Designing an antibody Fv against a thioredoxin family protein

The target is a thioredoxin family protein from Burkholderiales, with this sequence: MQVVCLCAEWCGTCRDWRPVIDALARAHPQVRWRWLDIEDEADLLGDLDVETLPTLLVGRGDRVLFFGSVLPKAELVKRLVESLATQEHAAAVDGDVAALWQRLR

Its site combines hydrophobic strand and helix surfaces with loops bearing acidic and basic residues.

The starting Fv is: VH: EVQLVESGGGLVQPGGSLKLSCAASGFTFSSYPMNWVRQAPGKGLEWVARIYQKLLEYDTYYADSVKDRFTISRDDSKNTAYLQMNNLKTEDTAVYYCARPPSYGRTALEYWGQGTLVTVSS VL: QTVVTQEPSLTVSPGGTVTLTCGSSTGDAENTRFVNWVQQKPGQAPRGLIGSASRRFSGTPARFSGSLLGGKAALTLSGVQPEDEAEYYCLLPVGWAAVFGGGTKLTVL

Co-folded model of the target and the binder:
Amino acid sequence: MQVVCLCAEWCGTCRDWRPVIDALARAHPQVRWRWLDIEDEADLLGDLDVETLPTLLVGRGDRVLFFGSVLPKAELVKRLVESLATQEHAAAVDGDVAALWQRLR
Amino acid sequence: EVQLVESGGGLVQPGGSLKLSCAASGFTFSSYPMNWVRQAPGKGLEWVARIYQKLLEYDTYYADSVKDRFTISRDDSKNTAYLQMNNLKTEDTAVYYCARPPSYGRTALEYWGQGTLVTVSS
Amino acid sequence: QTVVTQEPSLTVSPGGTVTLTCGSSTGDAENTRFVNWVQQKPGQAPRGLIGSASRRFSGTPARFSGSLLGGKAALTLSGVQPEDEAEYYCLLPVGWAAVFGGGTKLTVL
């Protein structure tokens, strides 16, 4: 399972959230974590416009499990990731989200 | 086709209560946050409340003007969002809309219902 | 608390160009990067036009464009049509809540 955090340097919430994500990554070494800067990685995003930051993209294998805005609360994100680890069904996502996931997996 | 249909509006006295419903169709309701917005007669739009989906633990947020009087809720098995309005005041008189963001949006409101009128008058 | 300010009314000729602005009382530029714009024609329910400051929703005509201008959010309409006569609201995130501007009544004459 991979967790991708979409963020930007100009976003104050993202800067404050980075150390929280790093701590969550250390606590969950079986999960692959990626910080994706939407300005630096614009070619990976393709046609996808990110409407709010921070945004999480979570997937396993070929399947997207979650794509959406999240509140930067460590306990909420921890429980979300743990819930998604056992989720069997794919999330319904737009084609541009599915394409981003295929480029990241 | 995304559709949102509000219901439950009507005439109520100050201090009374009313519960609004927003029936959703044409999308996976359980995957989206839902919002209520109101518009007093001849006035602008006012954001009222938001409820997140189950994956985000149904977390809720309210405008200060309605905090502690209104409760947003949802029933994913019925594809319906609700707004329980208690201790109603004349300034709560408005058309109430439900609205849905894009799947990744927090505050954007892409799709809107037709609205339901709530009149608070003695 | 936070007040979101828009021009109360603007007038434009058919085919003309007009820019509507949206600013917060706190001047927080981060909030304006996530502005969304809503159109409400007389007697109708609102509809979303633009999210994430510049992303047109499905069905939003290309003559509508969103941008950031001098610490404010801006909605520019180029080649205005008579059917664009409406009230336009911006919506900004404020903390975990959201706040609408007072709305701009656009008159097409």

HC and LC mark the binder's heavy and light chains, each numbered sequentially; residues without a chain label are the target's. All structures and binding effects here are computed, and only experiments could confirm them. Each step modifies the reference, the best design so far.

Q: What do HC E57->Y, LC R33->H and LC F34->V do?

A: They are predicted to weaken binding greatly. In the reference, HC E57 forms a salt bridge with R79, and both LC residues lie against W10. The variant has no reliable pose, leaving the cause uncertain.

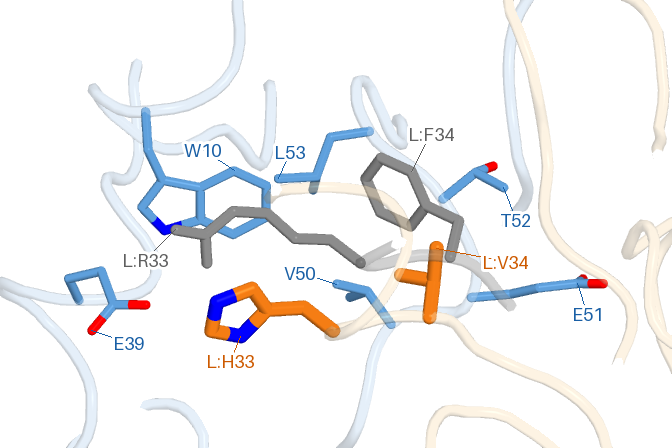
LC F34->V and LC R33->H near target W10 and E51, with old side chains gray, new ones orange and target residues blue. Each close-up shows one of several predicted models, with close polar atoms joined by dashes; the text follows the consensus of the predictions, so the two can differ.

Q: What about HC P33->K with HC T107->N?

A: The modelled interaction gets stronger, and both changes are kept. Neither old residue has a steady contact. HC N107 hydrogen-bonds to E51, T52 and S69, while HC K33 grazes S69, so the pair may help by satisfying polar groups.

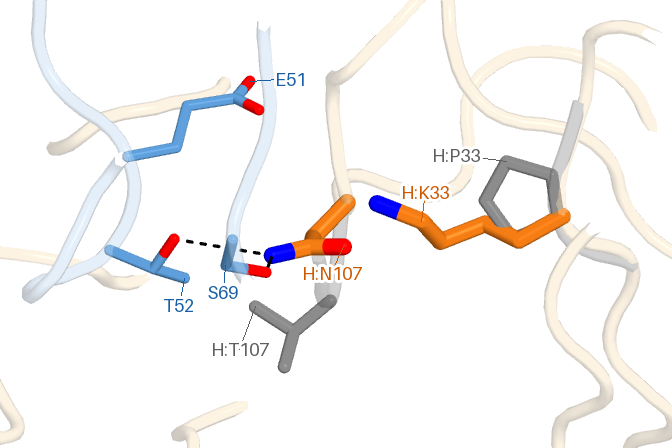
HC T107->N and HC P33->K by target E51, T52 and S69, with the old binder overlaid on the new pose.

Q: Does HC P102->A matter?

A: It is predicted to strengthen binding and joins the reference. Neither residue steadily touches the target, but HC Y104 gains packing on A92. Removing proline perhaps lets the loop settle.

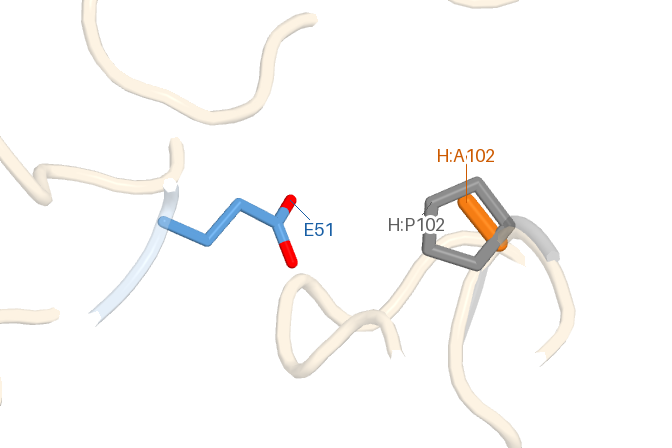
HC P102->A near target E51.

Q: How do LC A29->G, LC P93->I and LC G95->V fare?

A: Predicted binding gets much stronger, and all three carry forward. None of the old residues makes steady contact. LC V95 now rests on S69, V70 and L71, LC I93 brushes E51 and T52, and LC G29 stays clear. Added hydrophobic packing is a plausible cause, though no change is tested alone.

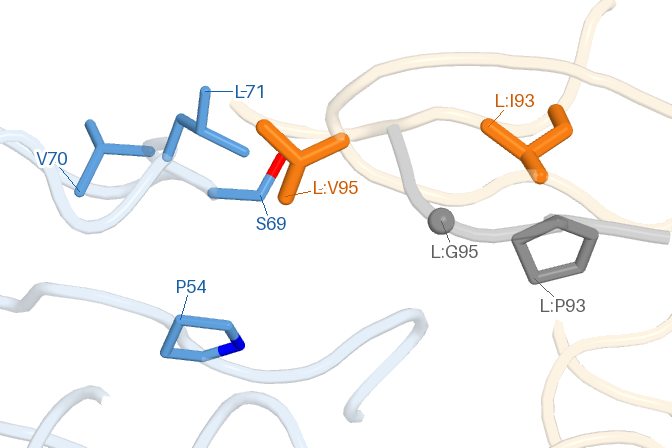
LC G95->V and LC P93->I by target S69, V70 and L71, with the old binder overlaid on the new pose.

Q: What does HC E57->Y do alone?

A: The modelled interaction gets weaker. Tyrosine preserves packing on L76 and R79 and adds a hydrogen bond to S83, which apparently cannot replace the salt bridge to R79.

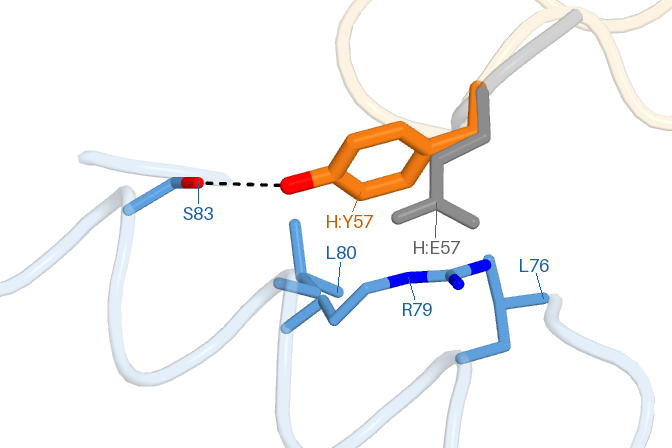
HC E57->Y beside target L76, R79 and S83.

Q: What follows from HC L56->V and LC E30->Y?

A: Binding is predicted to weaken sharply. The shorter HC V56 trades L80 for L76, while LC Y30 keeps W10 but loses C11. Either loss could contribute.

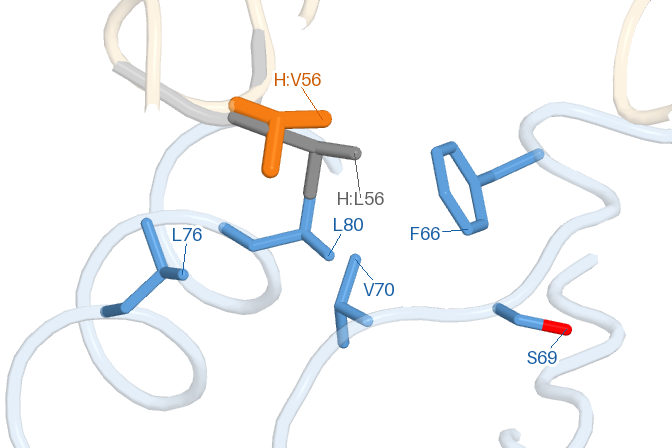
HC L56->V among target F66, V70, L76 and L80.

Q: What if HC E57->Y accompanies LC R55->H?

A: The pair is predicted to weaken binding. HC Y57 still contacts R79, and LC H55 just reaches D49, but both salt bridges disappear, suggesting that matching charges matters.

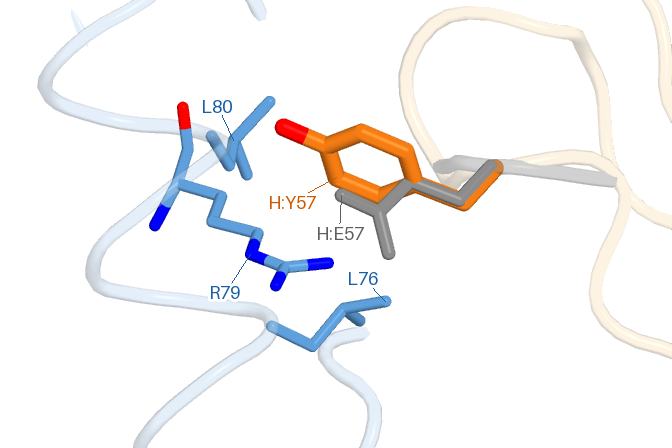
HC E57->Y beside target L76, R79 and L80.

Q: How about HC L55->D, HC R106->K and LC E30->S?

A: Predicted binding gets far weaker, with no dependable pose. Aspartate would bring charge to the hydrophobic F66, L80 and L84, and lysine may not reproduce arginine's salt bridges to D94 and D96. Both explanations are tentative.

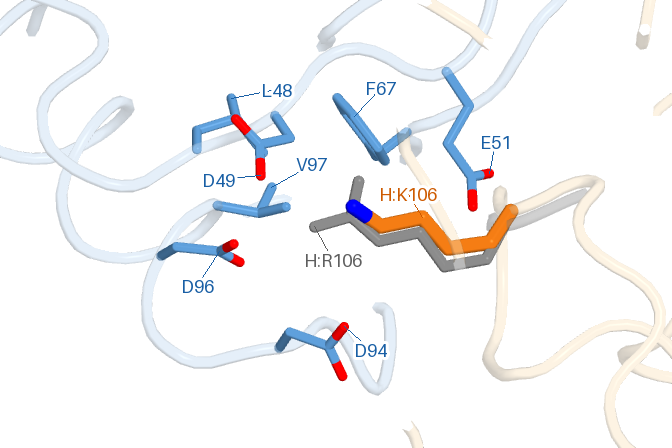
HC R106->K near target D49, D94 and D96.

Q: What is the effect of LC I93->K and LC V94->N?

A: The modelled interaction gets much weaker. Both old residues only skim the target, so direct contacts explain little. LC R55 loses its salt bridge and LC V95 leaves S69, possibly because the loops rearrange.

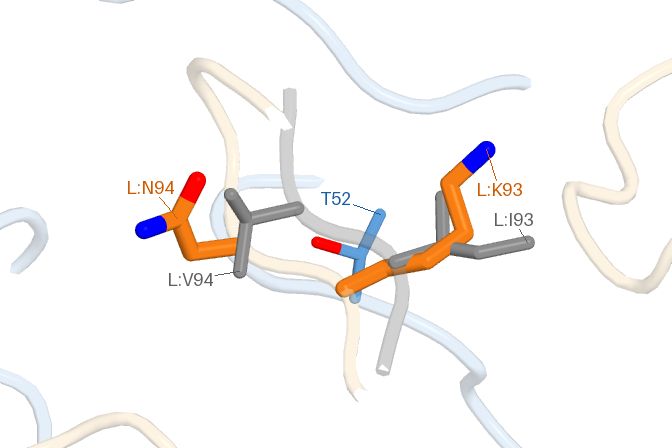
LC I93->K and LC V94->N near target T52.

Q: What happens with HC Y52->N, HC L55->I and LC S52->N?

A: They are predicted to weaken binding severely. In the reference, HC Y52 grazes S69, HC L55 covers F66, L80 and L84, and LC S52 hydrogen-bonds to D49. The variant cannot be placed reliably, so which contacts fail is unknown.

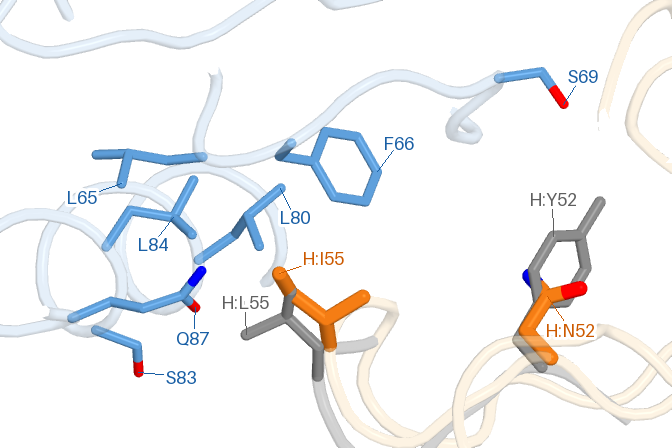
HC L55->I and HC Y52->N, overlaid on the reference pose, near target F66, S69 and L84.

Q: How do LC E30->V and LC V95->Y affect binding?

A: It gets far weaker in the model. LC V30 loses W10 and C11, and LC Y95 loses S69, V70 and L71. Tyrosine may be too large for valine's place.

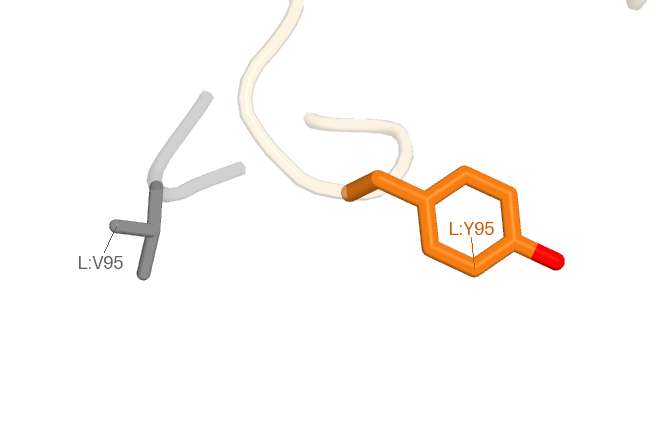
LC V95->Y, with the old binder overlaid on the new pose and no target residue close enough to draw.

Q: What about LC F34->D?

A: This change is predicted to weaken binding. Phenylalanine lies against W10, E51, T52 and L53, whereas aspartate retains only E51. Losing the ring and placing an acid beside an acid probably both cost something.

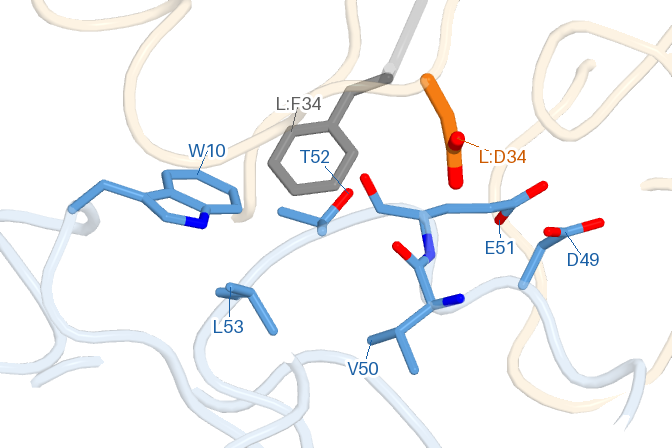
LC F34->D by target W10, E51, T52 and L53.

Q: What comes of HC E57->G, HC Y104->V and LC V94->T?

A: The modelled interaction gets much weaker. The salt bridge to R79 vanishes, as does tyrosine's packing on F67, A91, A92 and V93. LC T94 brushes T52 as valine does, making the HC changes likelier causes.

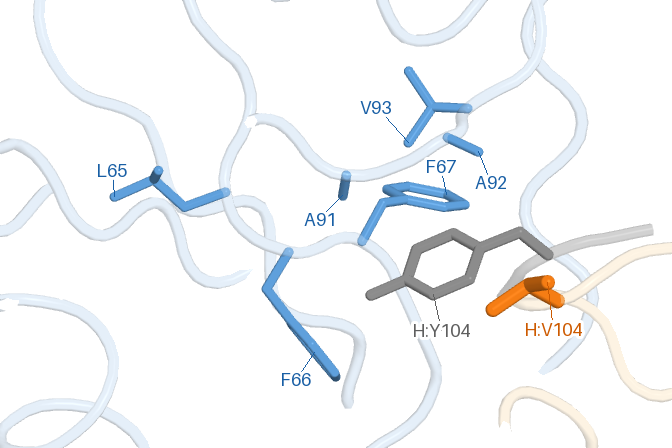
HC Y104->V near target F67, A91, A92 and V93.

Q: And HC Y104->W, HC N107->Y and LC W96->D?

A: A large weakening is predicted, without a trustworthy pose. Bigger rings might crowd the HC loop near F67 and E51, and aspartate seems a poor substitute for tryptophan against L71.

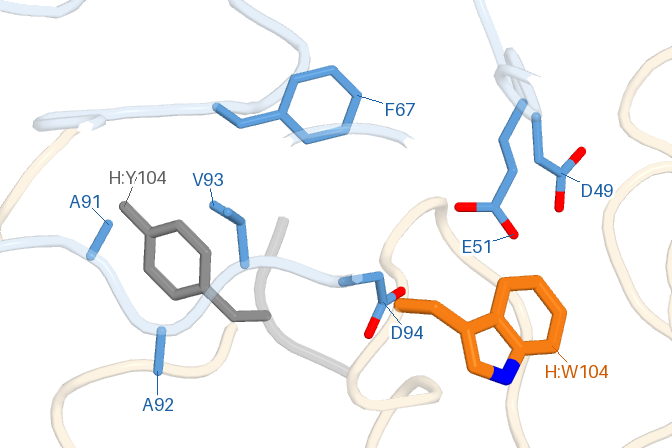
HC Y104->W, overlaid on the reference pose, near target F67, A92 and V93.

Q: What does HC R106->H do?

A: Predicted binding gets weaker. Arginine forms salt bridges with D94 and D96 and hydrogen-bonds to the D49 backbone. Histidine instead hydrogen-bonds to E51 and D94; shorter and mostly neutral, it probably suits this acidic patch less well.

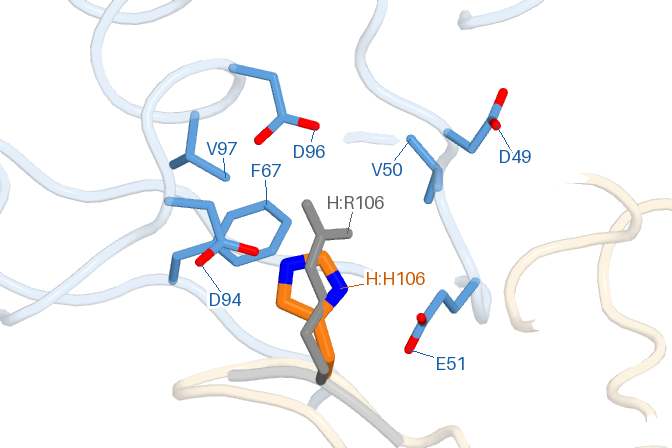
HC R106->H among target D49, E51, D94 and D96.

Q: How do HC S103->N, LC R55->N and LC V95->W fare?

A: Together they are predicted to weaken binding greatly. HC N103 preserves the hydrogen bond to D94, but LC N55 loses the salt bridge to D49. LC W95 meets P72 instead of S69, V70 and L71, again suggesting a size limit.

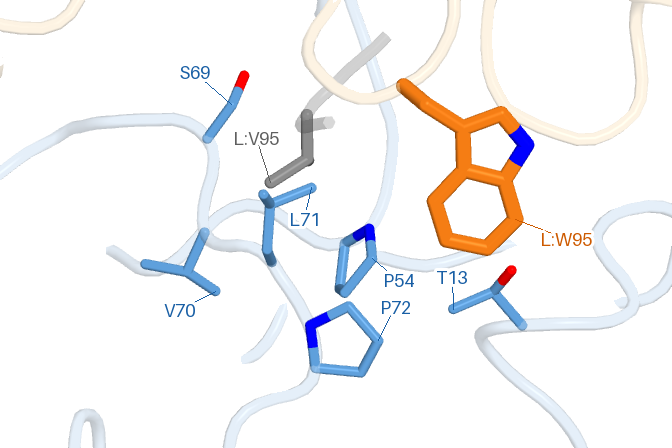
LC V95->W near target S69, V70, L71 and P72.

Q: What is the effect of HC Y104->G?

A: The modelled interaction gets far weaker. Glycine only skims the surface around F67, A92 and V93 that tyrosine covers. As the sole change, it points to this side chain as a major support.

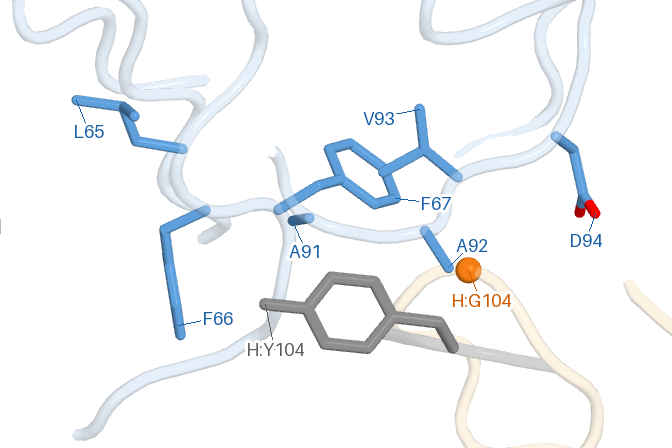
HC Y104->G by target F67, A92 and V93.

Q: What if HC Y104->G comes with HC R106->P?

A: Binding is predicted to weaken sharply, and no convincing pose emerges. The pair removes the ring on F67 and the charge facing D94 and D96; proline may also distort the loop.

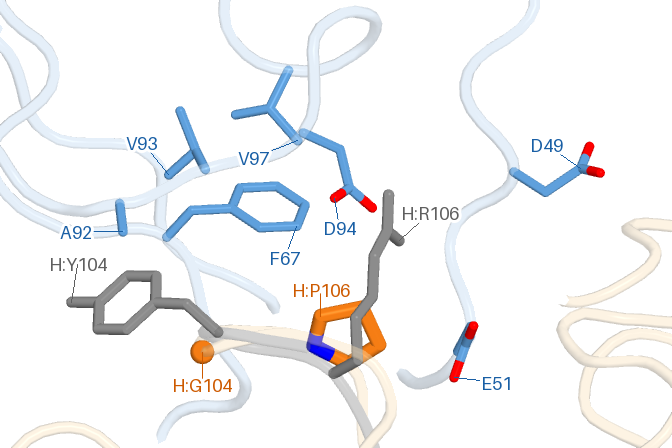
HC R106->P and HC Y104->G near target F67, V93 and D94.

The best design overall is: VH: EVQLVESGGGLVQPGGSLKLSCAASGFTFSSYKMNWVRQAPGKGLEWVARIYQKLLEYDTYYADSVKDRFTISRDDSKNTAYLQMNNLKTEDTAVYYCARPASYGRNALEYWGQGTLVTVSS VL: QTVVTQEPSLTVSPGGTVTLTCGSSTGDGENTRFVNWVQQKPGQAPRGLIGSASRRFSGTPARFSGSLLGGKAALTLSGVQPEDEAEYYCLLIVVWAAVFGGGTKLTVL

It carries HC P33->K, HC P102->A, HC T107->N, LC A29->G, LC P93->I and LC G95->V. Its interface is modelled with confidence, and its predicted binding is much stronger than at the start.

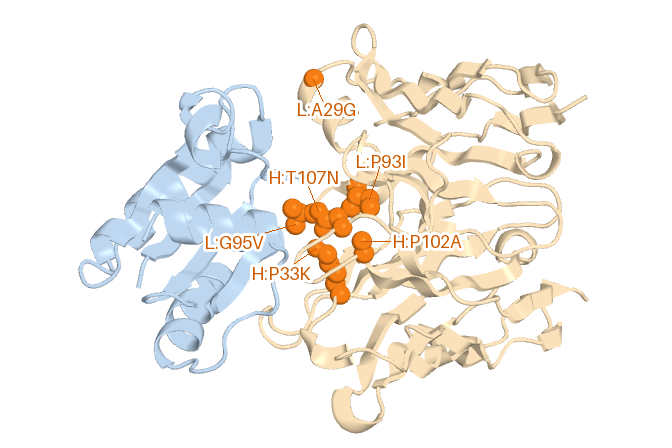
The final complex, with the target pale blue, the binder pale orange and side chains that differ from the start as orange spheres.

The predictions favor aromatic rings at HC Y104, against F67 and A91 to V93, and at LC F34, against W10 and E51 to L53. They also favor complementary charges: HC E57 facing R79, and HC R106 facing D94 and D96. Single changes support each of these, along with alanine over proline at HC 102.

Less certainly, combined changes favor leucines at HC 55 and HC 56 over F66 and L80, a compact hydrophobic LC V95 beside L71, a positive LC R55 facing D49, and polar HC K33 and HC N107 near S69 and E51. The predictions argue against stripping the rings, neutralizing the salt bridges, putting acids on hydrophobic patches or placing bulky aromatics at LC 95.